User: The target is a thioredoxin domain protein from Thermoproteaceae: MKYPVGYVLNSVEELGEAVKSCRAAFVMFFGRTCPYCRAFDPIFRHVGAKYADLANFVKAEVERFAFTASALGVMGTPTTFAFVDGEPAEALPGFAIAPVFEQFVQRNLRSARCG

The starting minibinder is: GEDEEIRQIIEFFTKEFKKKGKKNPQALEIYREMKKAMDENPDNLAEMTKKFVEVYRENKELFKELLGSFNILVQKLLQ

The predicted pose of the binder on its target:
């Protein structure tokens, strides 16, 4: 399933669909009371819009996805996890300025498409 | 909470077995086993999780084939 950039996942099913339906997906784990998440969100959405045809760019509230976040080794928020071909590939912990996040996105996009 | 997330994980895998079961009889049988367990004990997450872990242990290769990266969720359930 193709999701709008910055879509907040409502369930594990949506997470599974987001990760499996594109060859790449970027999942930003965020917290309810997280100033750095609020600061990173516009950067996440801005960069995500540039690559929206190639990957899902979605958000997961860590309080709702605590079990999944723990299984992935997510230690704090924000943390963006790249999935490539349905598998976790790389974590970007913390706030990142747009050039840094864009480099993270680019190195995890290889023959990527949504569909 | 975490109990609801775990329930959603089990439901997600069960739905994936249903989809795979259209062309794979073993996956269809797993779907039927899980659905029966869920229907018989809808409020008992512990029994549902126990059954799911048993199914995983008997069918590890099929789980790996279905969801690859999501096997890490199953490994955490085993803990």
């Amino acid at each position: 399933m193709k999701y709008p950039v910055g879509y907040v996942l409502n369930s594990v099913e949506e997470l599974g669909e987001a990760v499996k339906s594109c060859r790449a997906a970027f999942v930003m784990f965020f917290g309810r009371t997280c100033p750095y998440c609020r600061a990173f969100d516009p950067i996440f959405r801005h960069v995500g819009a540039k690559y929206a045809d190639l990957a899902n760019f979605v958000k997961a509230e860590v309080e709702r996805f605590a079990f999944t976040a723990s299984a992935l080794g997510v230690m704090g928020t924000p943390t963006t996890f790249a999935f490539v071909d349905g598998e976790p590939a790389e974590a970007l912990p913390g706030f990142a300025i747009a050039p840094v996040f864009e480099q993270f996105v680019q190195r995890n996009l290889r023959s990527a498409r949504c569909g | 909470g975490e109990d609801e997330e775990i329930r959603q994980i089990i439901e997600f895998f069960t739905k994936e077995f249903k989809k795979k079961g259209k062309k794979n009889p073993q996956a269809l049988e797993i779907y039927r086993e899980m659905k029966k367990a869920m229907d018989e004990n809808p409020d008992n997450l512990a029994e549902m999780t126990k059954k799911f872990v048993e199914v995983y242990r008997e069918n590890k290769e099929l789980f790996k084939e279905l969801l690859g990266s999501f096997n890490i969720l199953v490994q955490k359930l085993l803990q």

Model: All structures and binding changes here are computed predictions, not measurements.

User: The first candidate changes the binder's isoleucine 72 to methionine and lysine 76 to isoleucine. Ile72 touches the target's Ala71, while Lys76 lies against its Phe67, Ser70 and Ala71 and hydrogen-bonds to Ser70. What happens?

Model: The modelled interface deteriorates, and the binder has no reliable placement. Isoleucine cannot make lysine's hydrogen bond, which may contribute. The starting design remains the running best.

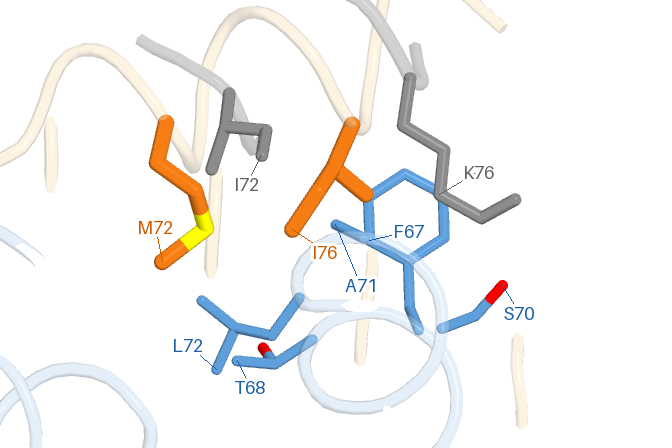
Lysine 76 to isoleucine and isoleucine 72 to methionine near target Phe67, Ser70 and Ala71, with old side chains gray, new ones orange and target residues blue. Here and below, any dashes link polar atoms that lie close in one sampled model; the text counts only contacts that most of the models share.

User: Next come glutamate 2 to tryptophan, phenylalanine 12 to tyrosine, methionine 38 to leucine and serine 69 to valine. On the target, Glu2 touches Phe67, Phe12 touches Val12, Glu13 and Gly16, and Ser69 meets Gly86, Glu87 and Pro88. Met38 has no steady contact.

Model: This is a predicted gain, and all four enter the running best. Trp2 covers the target's Ala66 and Phe67, Tyr12 keeps only Glu13, and Leu38 stays clear. Val69 rests on target Val19 and Phe83, with a backbone hydrogen bond to Gly86. Better nonpolar packing plausibly helps, though no change is isolated.

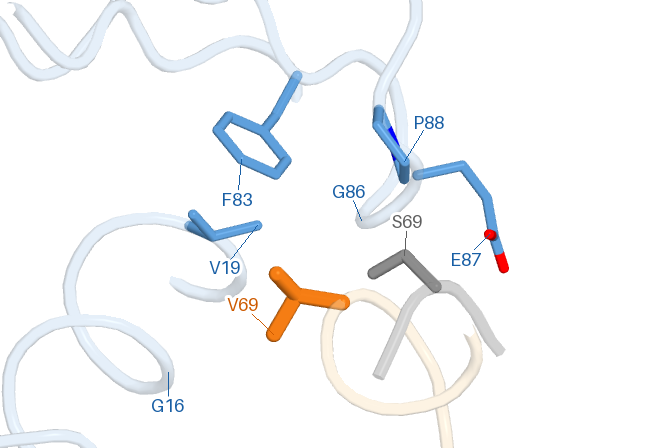
Serine 69 to valine beside target Val19, Phe83 and Gly86.

User: What about glutamate 5 to alanine with phenylalanine 70 to isoleucine? Glu5 hydrogen-bonds to the target's backbone at Ala66, Phe67 and Thr68, and to Thr68's side chain. Phe70 touches target Val12 and Gly16.

Model: A large predicted loss follows, with no dependable pose. Alanine cannot make those side-chain bonds, and isoleucine lacks the flat ring, so either could be responsible.

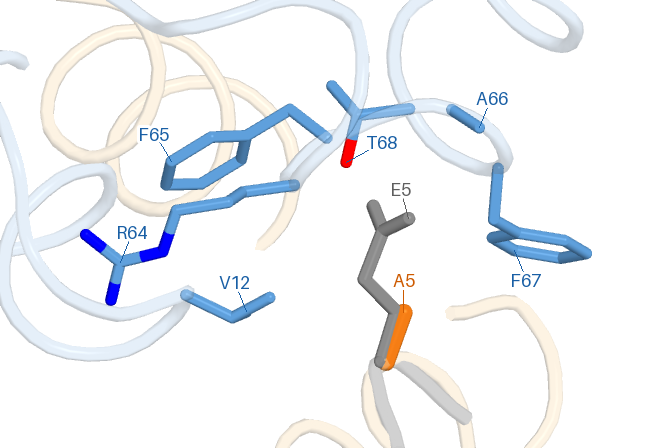
Glutamate 5 to alanine near target Ala66, Phe67 and Thr68.

User: And glutamate 16 to lysine with leucine 77 to glutamine? Glu16 grazes the target's Lys20, and Leu77 rests on its Phe67.

Model: The candidate is predicted to bind worse. Lys16 forms a salt bridge with target Glu17 but sits near the like-charged Lys20. Gln77 keeps Phe67, adds Ala71 and hydrogen-bonds to Ser70. Repulsion or weaker nonpolar packing may outweigh the new bonds.

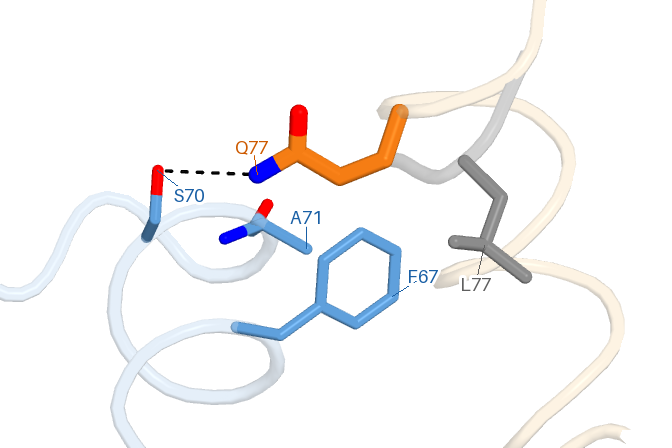
Leucine 77 to glutamine beside target Phe67, Ser70 and Ala71.

User: Try glutamate 5 to glycine, isoleucine 6 to valine, phenylalanine 70 to tyrosine and leucine 77 to tyrosine. Glu5 holds its hydrogen bonds, Ile6 and Leu77 touch the target's Phe67, and Phe70 its Val12 and Gly16.

Model: The modelled interface deteriorates sharply, leaving the placement uncertain. Glycine removes the bonding side chain and tends to loosen helices, but it is only one suspect.

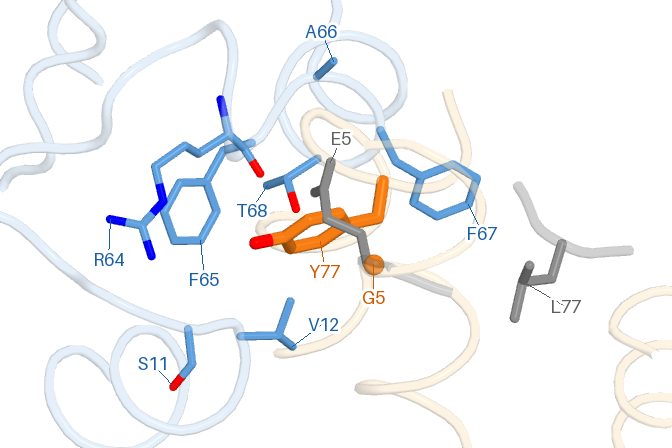
Glutamate 5 to glycine and leucine 77 to tyrosine, with target Ala66, Phe67 and Thr68.

User: How about tryptophan 2 to proline and glutamate 5 to serine? Both current residues lie against the target's Ala66 and Phe67.

Model: The predicted loss is large, and no convincing pose emerges. Serine is probably too short to reproduce glutamate's bonds, and proline gives up tryptophan's broad surface.

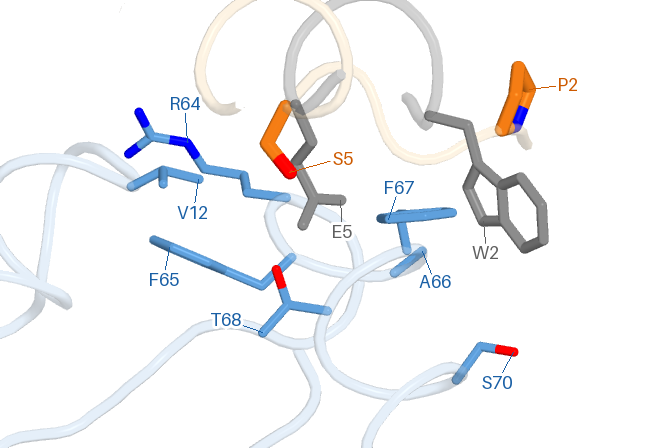
Glutamate 5 to serine and tryptophan 2 to proline near target Ala66, Phe67 and Thr68.

User: Now valine 69 to tyrosine and leucine 73 to aspartate. Val69 touches the target's Val19 and Phe83, and Leu73 its Phe67 and Thr68.

Model: Binding is predicted to be worse. Both positions keep their partners, while Tyr69 adds target Leu15 and Asp73 hydrogen-bonds to Thr68. The contacts do not explain the loss, though partly burying a charge could be costly.

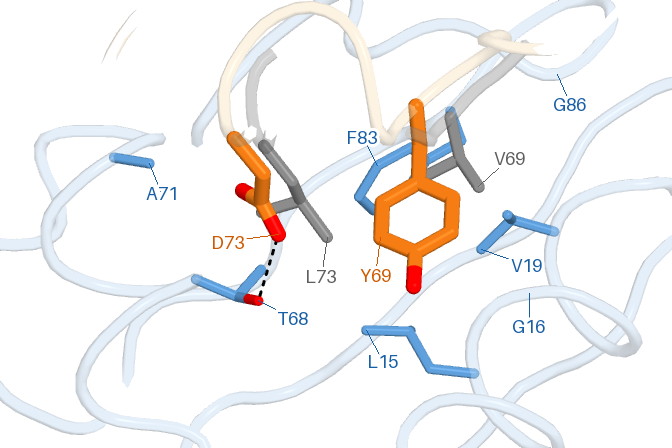
Valine 69 to tyrosine and leucine 73 to aspartate near target Leu15, Val19, Thr68 and Phe83.

User: Consider tryptophan 2 to proline, lysine 15 to glutamate, valine 69 to serine and phenylalanine 70 to arginine. Lys15 forms a salt bridge with the target's Glu13, and the others provide nonpolar packing near its Phe67, Phe83 and Val12, respectively.

Model: The modelled interface deteriorates greatly. Pro2 and Glu15 lose steady contact, Ser69 shifts to target Gly86 and Glu87, and Arg70 approaches the positive Lys20. Lost packing and poorer charge matching probably add up.

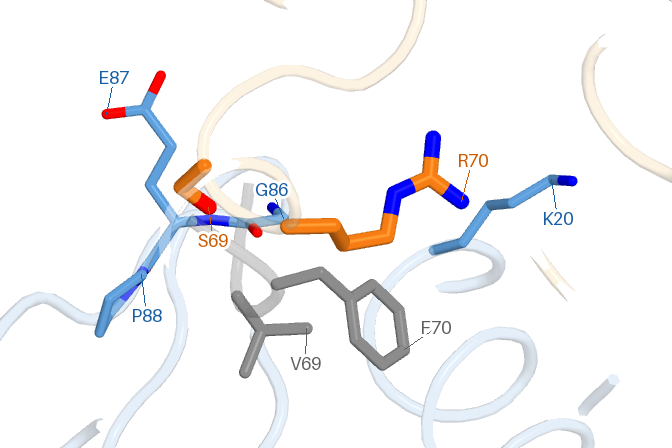
Valine 69 to serine and phenylalanine 70 to arginine near target Lys20, Gly86 and Glu87.

User: What of glutamate 5 to lysine, glutamine 8 to glutamate, asparagine 71 to glycine and leucine 73 to methionine? Glu5 and Leu73 meet the target's Phe67 and Thr68, Gln8 hydrogen-bonds to its Val12 backbone, and Asn71 has no steady partner.

Model: They bring a large predicted loss and an unresolved pose. Lysine cannot accept hydrogen bonds as glutamate does, which is one possible cause.

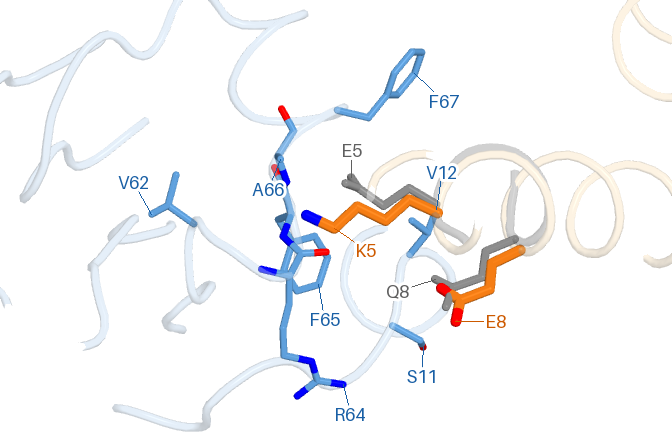
Glutamate 5 to lysine and glutamine 8 to glutamate near target Ser11, Val12 and Phe67.

User: And leucine 73 to phenylalanine with leucine 77 to arginine? Both leucines touch the target's Phe67, and Leu73 also its Thr68.

Model: This candidate is predicted to bind worse. Phe73 keeps only Thr68. Arg77 reaches target Phe67, Ser70 and Ala71, while the binder's Lys76 loses its Phe67 and Ala71 contacts and its Ser70 bond. Arginine may simply displace a useful neighbour.

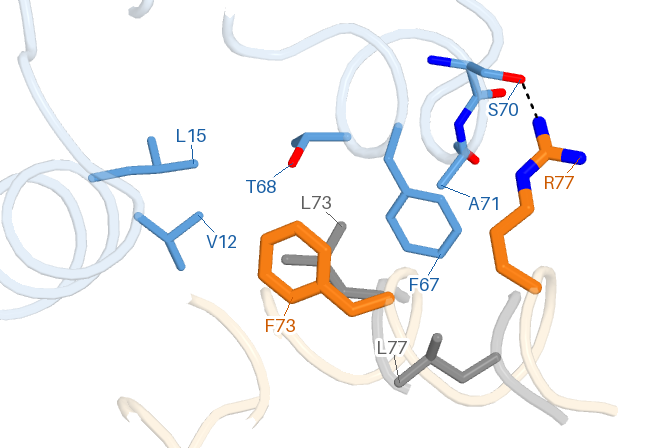
Leucine 73 to phenylalanine and leucine 77 to arginine near target Phe67, Thr68 and Ser70.

User: Next, glutamate 5 to asparagine and leucine 73 to methionine. Glu5 hydrogen-bonds along the target's Ala66 to Thr68, and Leu73 touches its Phe67 and Thr68.

Model: The modelled interface improves, making this the running best. Asn5 keeps the hydrogen bonds but leaves target Val12, and Met73 touches only Thr68. A neutral amide may satisfy this backbone without the cost of burying a charge, although methionine could share the credit.

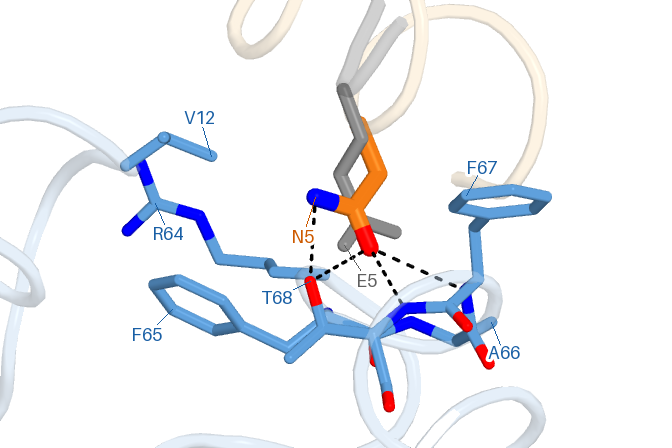
Glutamate 5 to asparagine beside target Ala66, Phe67 and Thr68.

User: What about lysine 76 to leucine and leucine 77 to glutamine? Both now touch the target's Phe67, and Lys76 also bonds to its Ser70.

Model: The result is a large predicted loss, without a trustworthy pose. As with isoleucine earlier, a nonpolar residue at 76 cannot bond to Ser70, though the accompanying glutamine also appeared in a weaker candidate.

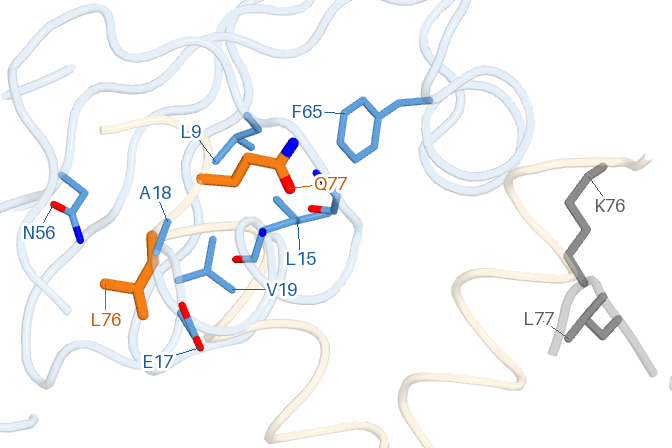
Lysine 76 to leucine and leucine 77 to glutamine, with target Leu15, Val19 and Phe65.

User: And glutamate 61 to alanine with isoleucine 72 to valine? Glu61, in a loop, has no steady contact, and Ile72 touches the target's Ala71 and Leu72.

Model: Predicted binding is essentially unchanged, so the running best stays. Ala61 remains clear of the target. Val72 keeps Leu72 while the binder's Met73 picks up Ala71, perhaps compensating.

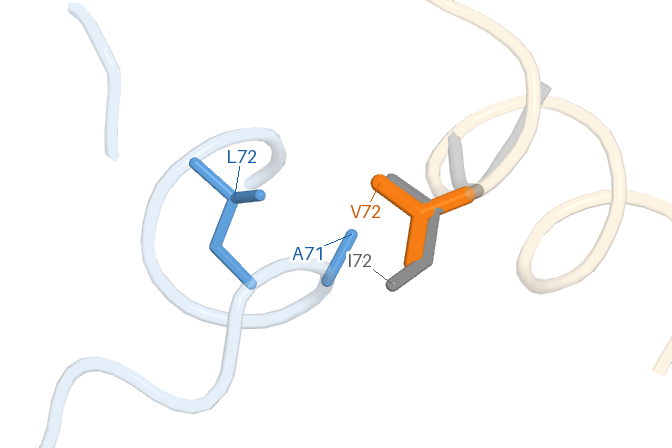
Isoleucine 72 to valine beside target Ala71 and Leu72.

User: Then valine 69 to alanine and isoleucine 72 to leucine? Val69 sits on the target's Val19 and Phe83, and Ile72 on its Ala71 and Leu72.

Model: The modelled interface deteriorates severely, and the binder finds no settled position. Alanine may underfill the nonpolar patch, or leucine's different branching may fit poorly.

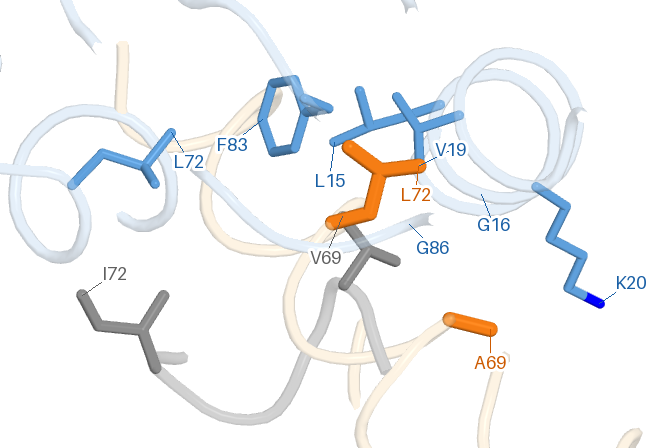
Valine 69 to alanine and isoleucine 72 to leucine near target Val19, Leu72 and Phe83.

User: Try asparagine 5 to glutamine and lysine 76 to arginine. Asn5 bonds to the target's backbone from Ala66 to Thr68, and Lys76 meets its Phe67, Ser70 and Ala71.

Model: Conservative as they look, they are predicted to bind far worse. Gln5 trades the Ala66 and Phe67 backbone bonds for one to target Arg64, and Arg76 keeps the Ser70 bond but loses Ala71. Precise geometry seems to matter beyond polarity.

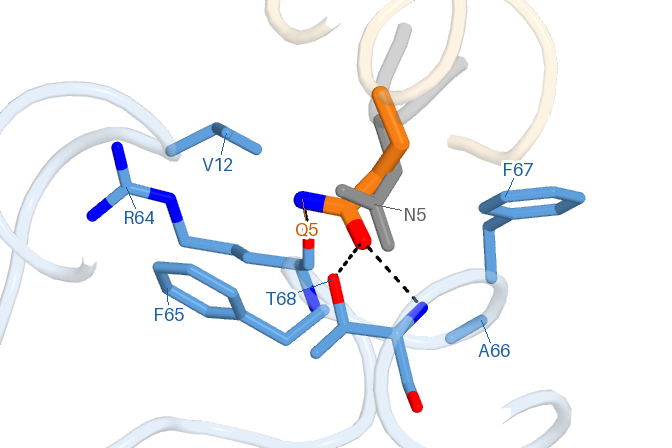
Asparagine 5 to glutamine near target Arg64, Phe67 and Thr68.

User: What about glutamine 26 to lysine with isoleucine 72 to valine? Gln26 has no steady contact, and Ile72 touches the target's Ala71 and Leu72.

Model: A predicted gain makes this the running best. Val72 keeps both partners, and Lys26 stays off the target. The binder's Asn5 gains target Arg64 and its Leu67 gains Gly16, while Val69 leaves Val19. The same valine accompanied no gain earlier, so Lys26 may act indirectly, but the contacts give no clear explanation.

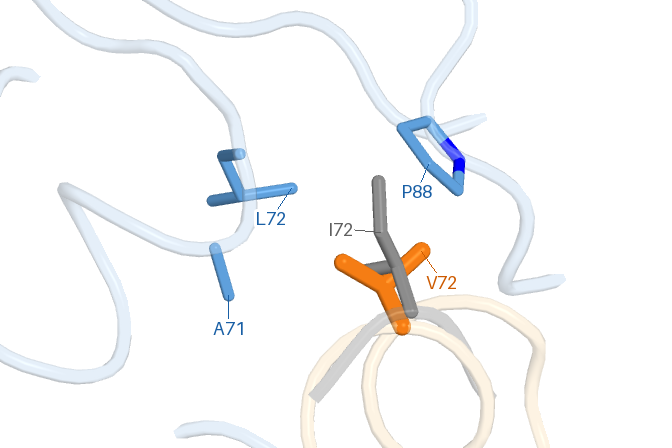
Isoleucine 72 to valine near target Ala71, Leu72 and Pro88.

User: And asparagine 5 to glutamate with methionine 73 to leucine? Asn5 touches the target's Arg64, Phe65 and Phe67 alongside its hydrogen bonds, and Met73 touches Thr68.

Model: Restoring these starting residues causes a large predicted loss. Glu5 keeps the bonds but leaves Arg64, Leu73 regains Phe67, and the binder's Leu67 loses target Gly16 and Lys20. This supports the asparagine and methionine pair without separating them.

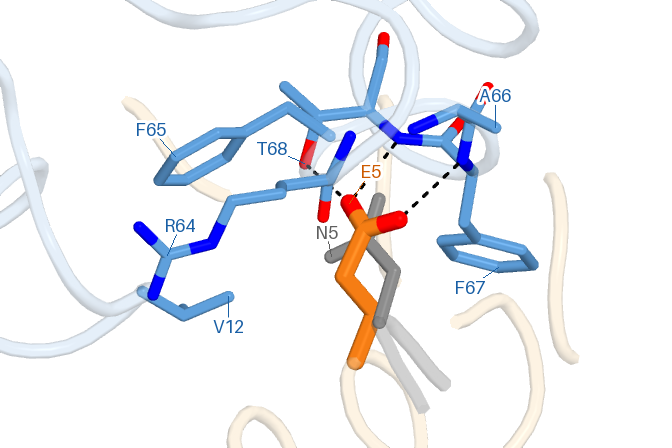
Asparagine 5 to glutamate near target Arg64, Phe67 and Thr68.

User: Which design is best overall, and what does this target want?

Model: The candidate that adds Lys26 and Val72 has a confidently modelled interface and is predicted to bind far better than the start: GWDENIRQIIEYFTKEFKKKGKKNPKALEIYREMKKALDENPDNLAEMTKKFVEVYRENKELFKELLGVFNVMVQKLLQ

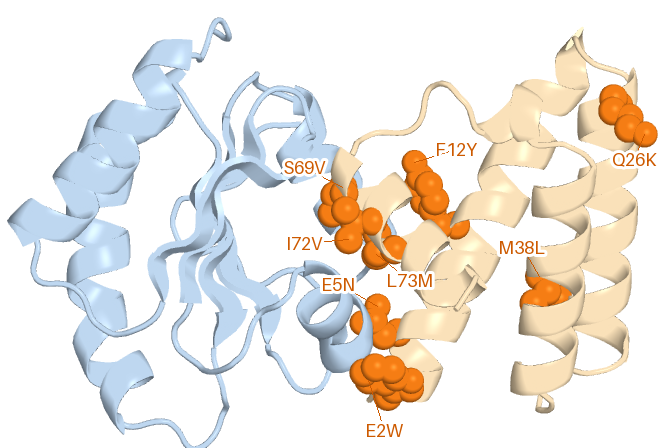
The final complex, with the target pale blue, the binder pale orange and side chains differing from the start as orange spheres.

The predictions favor a hydrogen-bond acceptor at binder position 5 that fits the target's backbone from Ala66 to Thr68, best as asparagine paired with Met73. They favor nonpolar cover for target Phe67 from Trp2, Ile6, Ile9 and Leu77, with Lys76 bonding to Ser70. Compact, branched Val69 and Val72 suit the patches at target Phe83 and Leu72, and the Phe70 ring suits Val12 and Gly16. Gln8 bonds to the target's Val12 backbone, and Lys15 pairs with its Glu13.

Although the changes always come in groups, the predictions argue against tiny or positive residues at 5, replacing Lys76 or Phe70, charge at 73, polar residues at 77, and new positive charge near the target's Lys20.